Side-chain swaps in a nanobody against a MerR-type protein

The target was an HTH merR-type domain-containing protein from Xanthomonadaceae.

Target sequence: MRHSSPLDIGEAARRLGVSPATLRLYERRGLLPGAARSAAGYRKYSSADMQRARLVCRARRLGLSMDQIAKANRGDGDLVGLRDILRQHLDHLDREIQRGARLRRHLGRWLDGSGR

Starting nanobody, numbered sequentially along the chain: QVQLVESGGGLVQAGGSLRLSCAASGSNFSKYSMGWYRQAPGKERELVAAIMKSGATNYADSVKGRFTISRDNAKNTVYLQMNSLKPEDTAVYYCNFWEDSPYYNDDNLPDYWGKGTPVTVSS

The two are predicted to dock like this:
């Protein structure tokens, strides 16, 4: 670990690839603990805060709902609980892909004149 | 449109208890996640507790073990049971309701706020 100085919310957001408004939303929804405040009242993100925020942002990008993240991320981000939720999400996506492919084939046959 | 009405606030001595309620009108309550927030004079509004539509809960560190959030979907109501109250808990308490959305809309999530119910904890 080369440097562990707390980050302001703007720098934290840039490193996570989200807006500062998104980080404030995650705090407001209880997905992130409230960040410590500087003497001037600005949010400061420690390295532990960043580790938690990175996990939340990654889960959101994978399509997990805030509800699913709240269920998986109770405490310090138990990987086993998150892994199970990700497997369920993958299974759901596989089923949707298969359903879509079936419908696409059916529509294609129909349009090729079989809708007669 | 959802309208929210908080109740149950008031004046209480330190060590006492209060139960806040927030009733919603006009909508199916089961699809919402909910939170209680508080704002003391001169301070920013802060999360006190949240309860997701699944029932998963989160609490601010300052209230863990003392406050309990719960929901009754049949009555369209969310509750905050506040025990072992301290003068530092003095604030206006607001309820807030929201729906989940895909991550690409996180910056634009609509939500609903109540008007607030004041709580004063005297020493």
């Amino acid at each position: 670990m080369r440097h562990s100085s707390p980050l302001d919310i703007g720098e934290a957001a840039r490193r996570l690839g989200v807006s500062p408004a998104t980080l404030r939303l995650y705090e407001r929804r209880g997905l992130l603990p409230g960040a410590a405040r500087s003497a001037a009242g600005y949010r400061k993100y420690s390295s532990a805060d960043m580790q938690r925020a990175r996990l939340v942002c990654r889960a959101r990008r994978l399509g997990l709902s805030m509800d699913q993240i709240a269920k998986a991320n109770r405490g310090d981000g138990d990987l086993v609980g998150l892994r199970d939720i990700l497997r369920q999400h993958l299974d759901h996506l596989d089923r949707e892909i298969q359903r879509g492919a079936r419908l696409r084939r059916h529509l294609g046959r129909w349009l090729d004149g079989s809708g007669r | 449109q959802v309208q929210l009405v908080e109740s149950g606030g008031g004046l209480v001595q330190a060590g006492g208890s209060l139960r806040l309620s927030c009733a919603a009108s006009g909508s199916n309550f089961s699809k919402y996640s909910m939170g209680w927030y508080r704002q003391a004079p001169g301070k920013e509004r802060e999360l006190v507790a949240a309860i997701m539509k699944s029932g998963a809960t989160n609490y601010a560190d300052s209230v863990k073990g003392r406050f309990t959030i719960s929901r009754d979907n049949a009555k369209n109501t969310v509750y905050l049971q506040m025990n072992s109250l301290k003068p530092e808990d003095t604030a206006v308490y607001y309820c807030n309701f929201w729906e989940d959305s895909p991550y690409y809309n996180d910056d634009n999530l609509p939500d609903y706020w109540g008007k607030g119910t004041p709580v004063t904890v005297s020493s």

The structures and binding outcomes here were all computed, with no affinity measurements behind them.

The first trial paired Ala56Trp in CDR2 with Asp111Leu in CDR3, which was predicted to hinder binding. Ala56 had rested against target Ala70 and Lys71, and Asp111 had formed a salt bridge with target Arg29. The variant could not be placed reliably, so crowding and lost charge were both only suspects. The starting design remained the template, the best design so far.

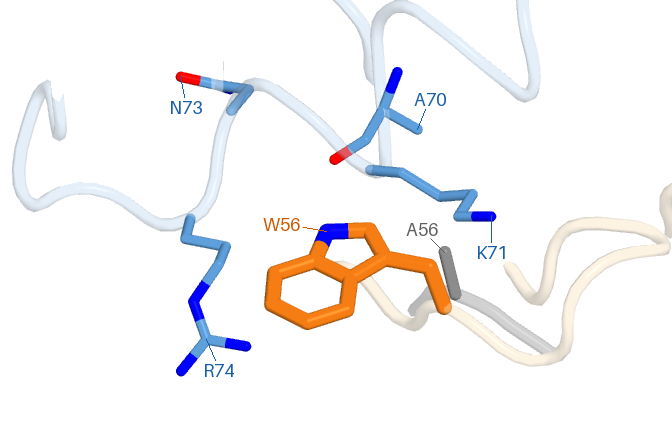
Ala56Trp near target Ala70, Lys71, Asn73 and Arg74, with the old side chain gray, the new one orange and target residues blue. Dashes in these pictures mark polar contacts in a single prediction; only those that persist from model to model count as bonds in the text.

By the model's reckoning, the Asp100Gly and Asp106Gln variant was a far weaker binder than the template. In CDR3, Asp100 had hydrogen-bonded to the backbone of target Met66 and Asp67, while Asp106 had hydrogen-bonded to target Tyr26 and paired with Arg60. Both carboxylates went at once and no dependable pose emerged, so I couldn't divide the blame.

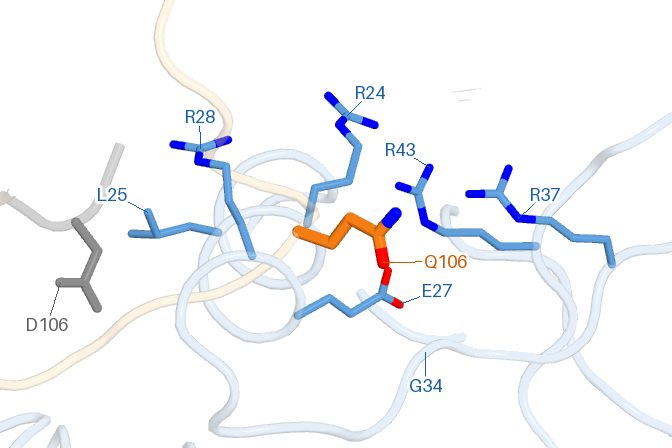
Asp106Gln, overlaid on the earlier pose, with target residues including Arg24, Leu25 and Arg28.

The computed effect of Leu109Glu in CDR3 was favorable. Glutamate lay against target Leu25 as leucine had, while binder Asp100 gained a hydrogen bond to target Ser65 and binder Asp111 settled against target Arg28. An acid plausibly suited this arginine-rich surface, though it formed no salt bridge in this model. The variant became the template.

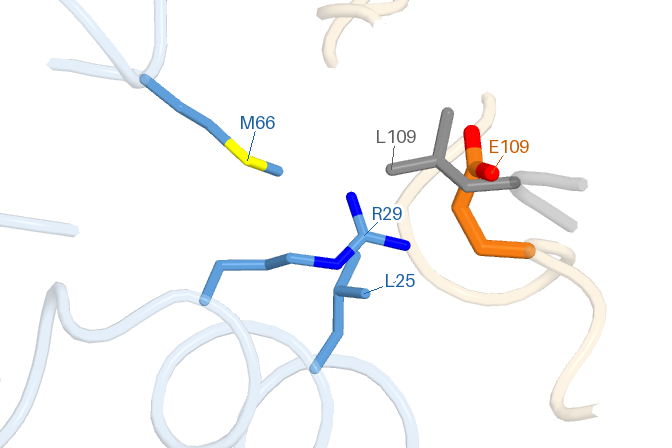
Leu109Glu with target Leu25, Arg29 and Met66.

With Ser54Gly in CDR2 and Asp106Asn, predicted affinity fell. Gly54 kept the backbone hydrogen bond to target Asp67 but lacked serine's side-chain bond. Neutral Asn106 held none of aspartate's contacts, the pose shifted, and binder Tyr103 left target Arg60 and Arg61. Either swap could have been responsible, and both were dropped.

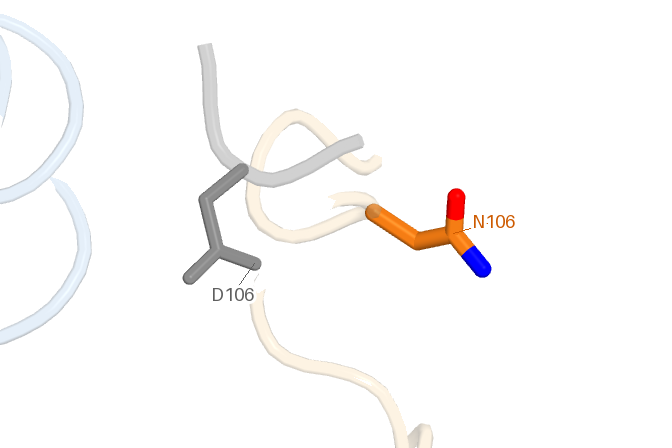
Asp106Asn, with the old binder overlaid on the new pose and no target residue near enough to draw.

For this binder, Asp107Glu in CDR3 was predicted to be binding-neutral. Aspartate had only grazed target Ser19, Ala21 and Thr22, whereas the longer glutamate hydrogen-bonded to Ser19 and Thr22. The two contacts that had arrived with Leu109Glu disappeared, perhaps cancelling the gain. The template was unchanged.

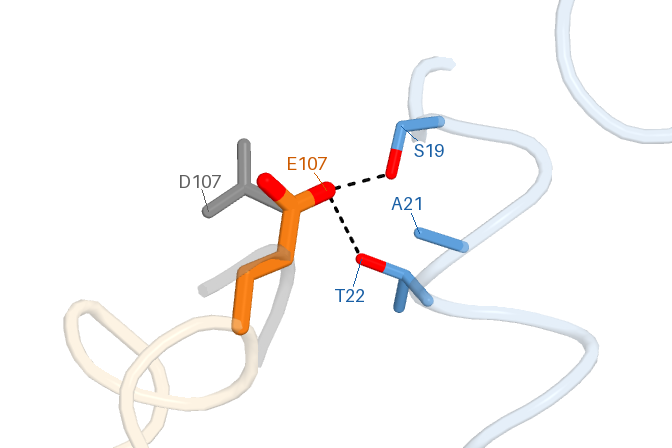
Asp107Glu with target Ser19, Ala21 and Thr22.

The variant with Ala50Tyr in CDR2 and Glu99Tyr in CDR3 was modelled as a much weaker binder and set aside. Both original residues had sat at the fringe of target Arg29. Two added rings may have crowded that arginine, with an acid lost too, but there was no trustworthy pose to check.

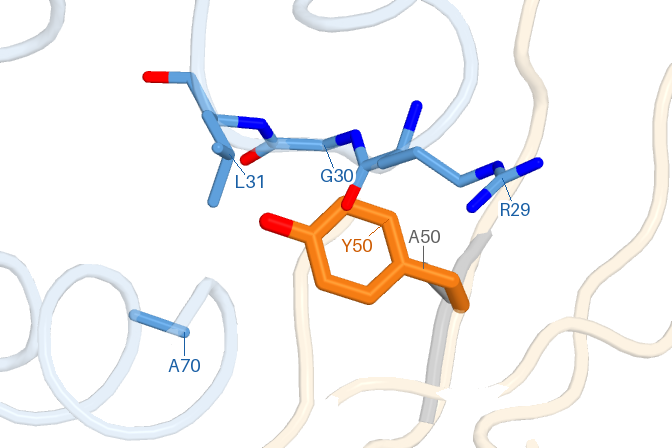
Ala50Tyr, overlaid on the earlier pose, with target Arg29, Gly30, Leu31 and Ala70.

The predicted effect of Asp106Thr with Glu109Gly was detrimental. Threonine only brushed target Thr22 and Leu25, giving up the bonds to Tyr26 and Arg60, and glycine had no side chain to lay on Leu25. A new hydrogen bond from binder Asn96 to target Arg29 apparently did not compensate, and neither swap was kept.

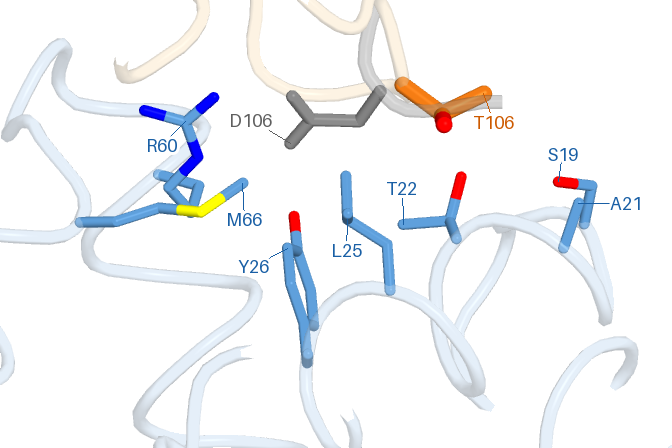
Asp106Thr with target residues including Thr22, Leu25, Tyr26 and Arg60.

With Trp98Tyr in CDR3, computed affinity dropped. Tyrosine still lay against target Arg29, which even gained bonds to binder Asn96 and Glu109, although binder Asp111 lost its packing on target Arg28. The contacts alone didn't explain the result. Tryptophan, which stayed, probably offered the arginine a broader aromatic face.

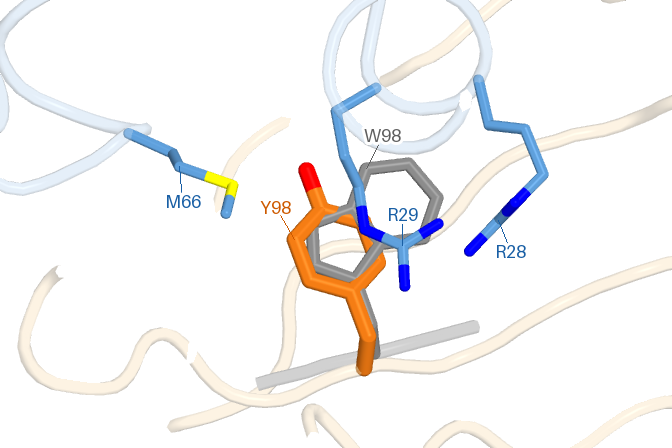
Trp98Tyr with target Arg28, Arg29 and Met66.

Asp111Pro was expected to hinder binding. In this template, Asp111 both leaned on target Arg28 and formed a salt bridge with it. Proline kept only the packing, suggesting that the charge mattered, although its rigid backbone could also have cost something. Aspartate was retained.

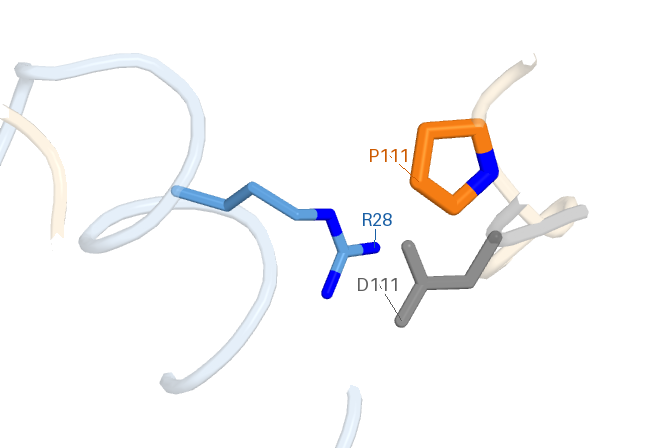
Asp111Pro beside target Arg28, with the old binder overlaid on the new pose.

By the model's reckoning, the Met52Trp variant was a stronger binder than the template, which it replaced. This CDR2 methionine had touched target Asp67 and Ala70, while tryptophan also reached Arg29, Leu31 and Met66, apparently filling spare room between two helices. Binder Lys53 gained a backbone hydrogen bond to target Asp67, and binder Glu109 a salt bridge to target Arg29.

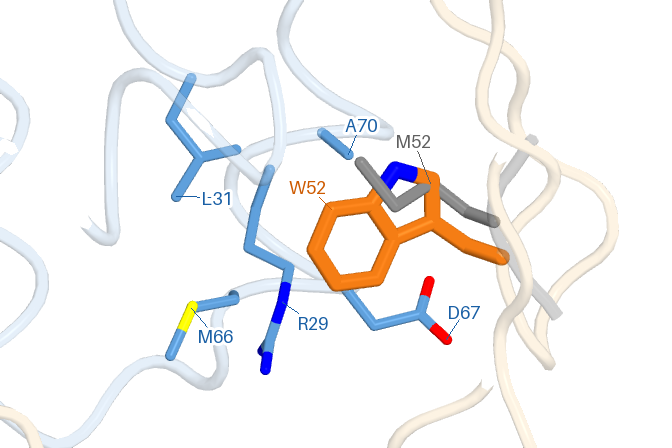
Met52Trp with target Arg29, Leu31, Met66, Asp67 and Ala70.

The modelled effect of Trp52Phe with Asp106Pro was unfavorable, and the template stood. The smaller ring kept target Met66, Asp67 and Ala70 but fell short of Arg29 and Leu31. Proline held only target Leu25, losing aspartate's polar bonds. This trial alone could not separate the two losses.

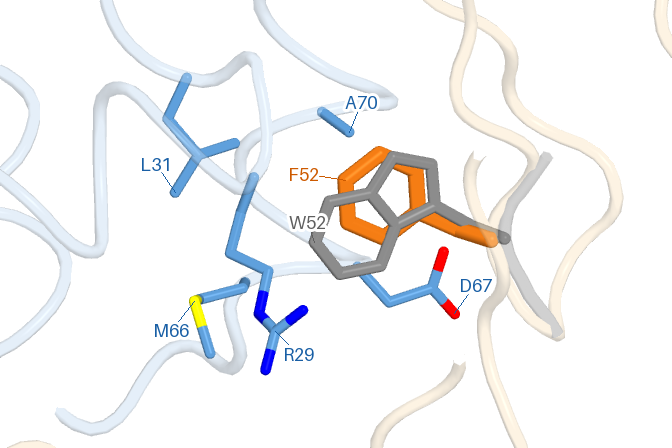
Trp52Phe with target Arg29, Leu31, Met66, Asp67 and Ala70.

With Asp100Ser and Asp107Arg, predicted affinity fell sharply. Asp100 had sat close to the like-charged target Asp67, so removing it might have seemed attractive, and Asp107 had made only glancing contacts. But the pair cost two acids and brought another arginine toward a basic surface. No reliable pose was available to test that explanation, and both swaps were discarded.

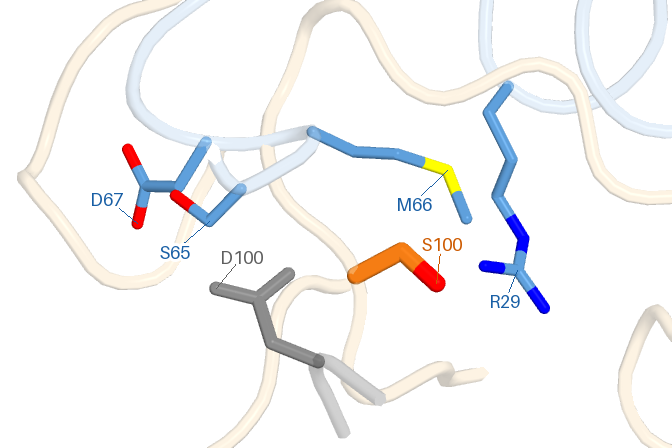
Asp100Ser, overlaid on the earlier pose, with target Arg29, Ser65, Met66 and Asp67.

For this binder, Lys53Asn in CDR2 with Pro110Ile in CDR3 was predicted to help binding. Asn53 kept lysine's backbone bond to target Asp67, and neither residue at 110 had a lasting target contact. Binder Glu109 gained a salt bridge to target Arg28, while binder Trp52 lost target Leu31. The benefit may have come indirectly, from less positive charge or a freer loop. Both swaps entered the template.

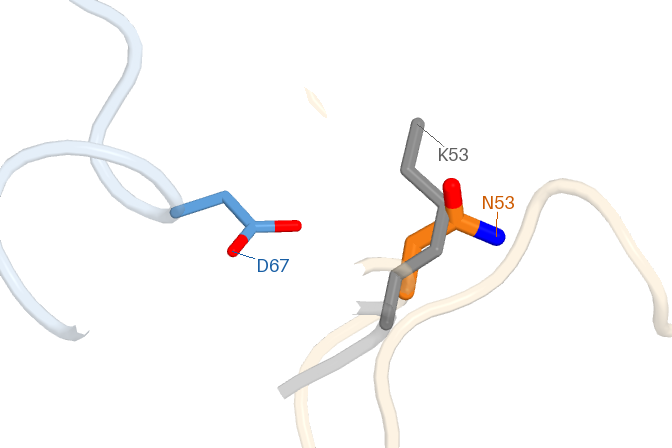
Lys53Asn with target Asp67.

The variant with Asp106Pro alone was computed to be about as good a binder as the template, and was not adopted. Proline kept the packing on target Thr22 and Leu25 but lost Tyr26 and Arg60, and binder Ser101 and Tyr103 also let go of Arg60. The salt bridge was apparently dispensable with proline here, which made Trp52Phe the likelier culprit in the earlier pairing.

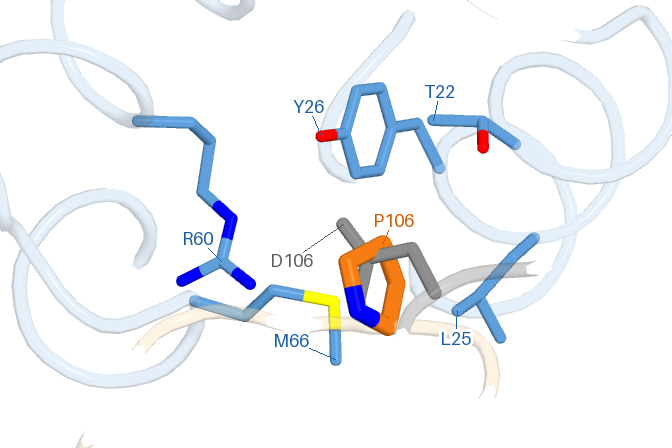
Asp106Pro with target Thr22, Leu25, Tyr26, Arg60 and Met66.

The predicted effect of Tyr104Ser in CDR3 together with Asp106Pro was favorable. Tyr104 had made no stable contact, but now the backbones of binder Ser104 and Pro102 both hydrogen-bonded to target Arg60. Pro106 lay across target Ala21, Thr22 and Leu25. Since proline alone had been neutral, serine seemed to make the difference in this setting, perhaps by letting the loop approach Arg60. Both were carried forward.

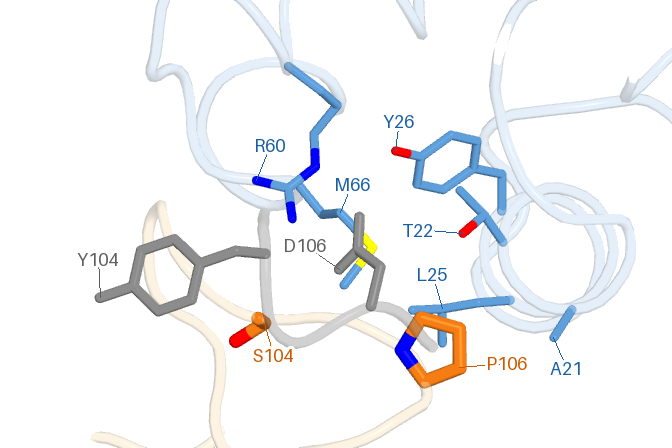
Asp106Pro and Tyr104Ser with target Ala21, Thr22, Leu25, Tyr26, Arg60 and Met66.

With Asn96Gly at the base of CDR3, modelled affinity dropped steeply. Asparagine's hydrogen bond to target Arg29 vanished, as did the bonds from binder Tyr37 and Asn58 to that residue. Asn96, which was kept, seemed to support a whole network around the arginine.

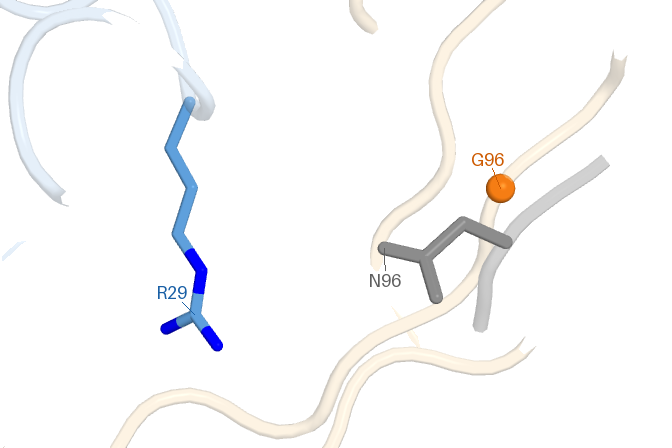
Asn96Gly with target Arg29.

Ser104Glu was predicted to hinder binding. Despite its complementary charge, glutamate only skimmed target Arg60, and serine's backbone hydrogen bond was lost. As with tyrosine, the larger side chain may have kept the loop from seating, so serine stayed.

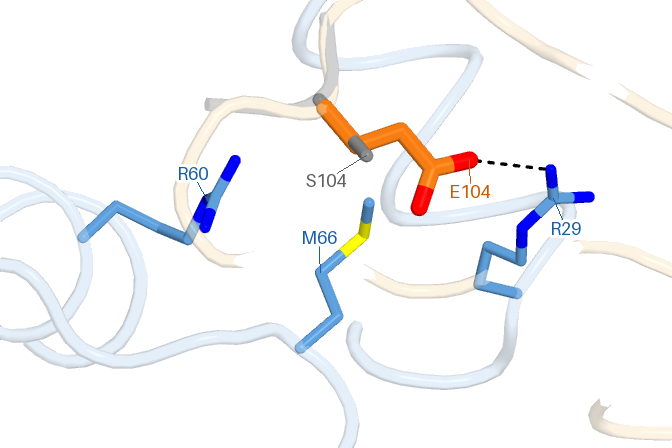
Ser104Glu with target Arg29, Arg60 and Met66.

By the model's reckoning, the Trp98Ser variant was a far weaker binder than the template and was rejected. Serine hardly reached target Arg29, and binder Tyr37, Asn58 and Asn96 all lost their hydrogen bonds to that residue. Together with the milder tyrosine result, this suggested that a broad ring held the arginine in place.

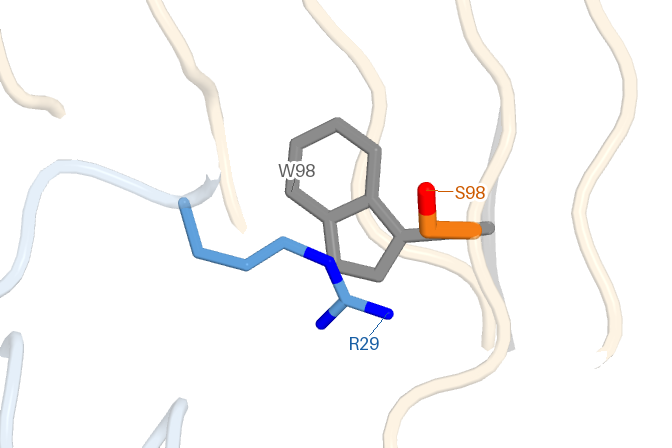
Trp98Ser with target Arg29.

The best design overall carried Met52Trp, Lys53Asn, Tyr104Ser, Asp106Pro, Leu109Glu and Pro110Ile. It was predicted to bind far better than the starting nanobody, with moderate confidence in the modelled interface.

Final sequence: QVQLVESGGGLVQAGGSLRLSCAASGSNFSKYSMGWYRQAPGKERELVAAIWNSGATNYADSVKGRFTISRDNAKNTVYLQMNSLKPEDTAVYYCNFWEDSPYSNPDNEIDYWGKGTPVTVSS

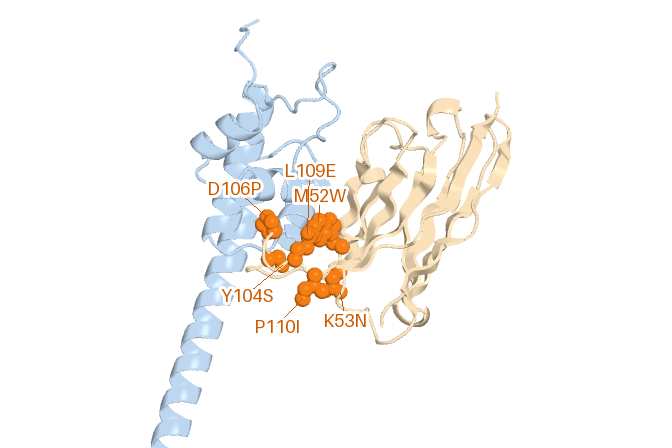
The final complex, with the target pale blue, the binder pale orange and the changed side chains as orange spheres.

Above all, the predictions favored a binder that enclosed target Arg29, with Trp98 against it and Asn96, Tyr37 and Asn58 supplying hydrogen bonds. They favored acids at binder positions 109 and 111 for target Arg28 and Arg29, and a large aromatic at 52 spanning target Arg29, Met66, Asp67 and Ala70. Target Arg60 was best served by backbone bonds, with a small serine at binder position 104 and proline at 106 resting on the target helix around Thr22. Binder Ser54 and Asp100 anchored the region around target Asp67, though neither was tested alone.

The swaps to avoid, on these predictions, were shrinking binder Trp98, Asn96 or probably Trp52, replacing Asp111 with proline, and enlarging Ser104. Added bulk at binder positions 50, 56 or 99 and arginine at 107 also looked risky, but that evidence came only from paired swaps.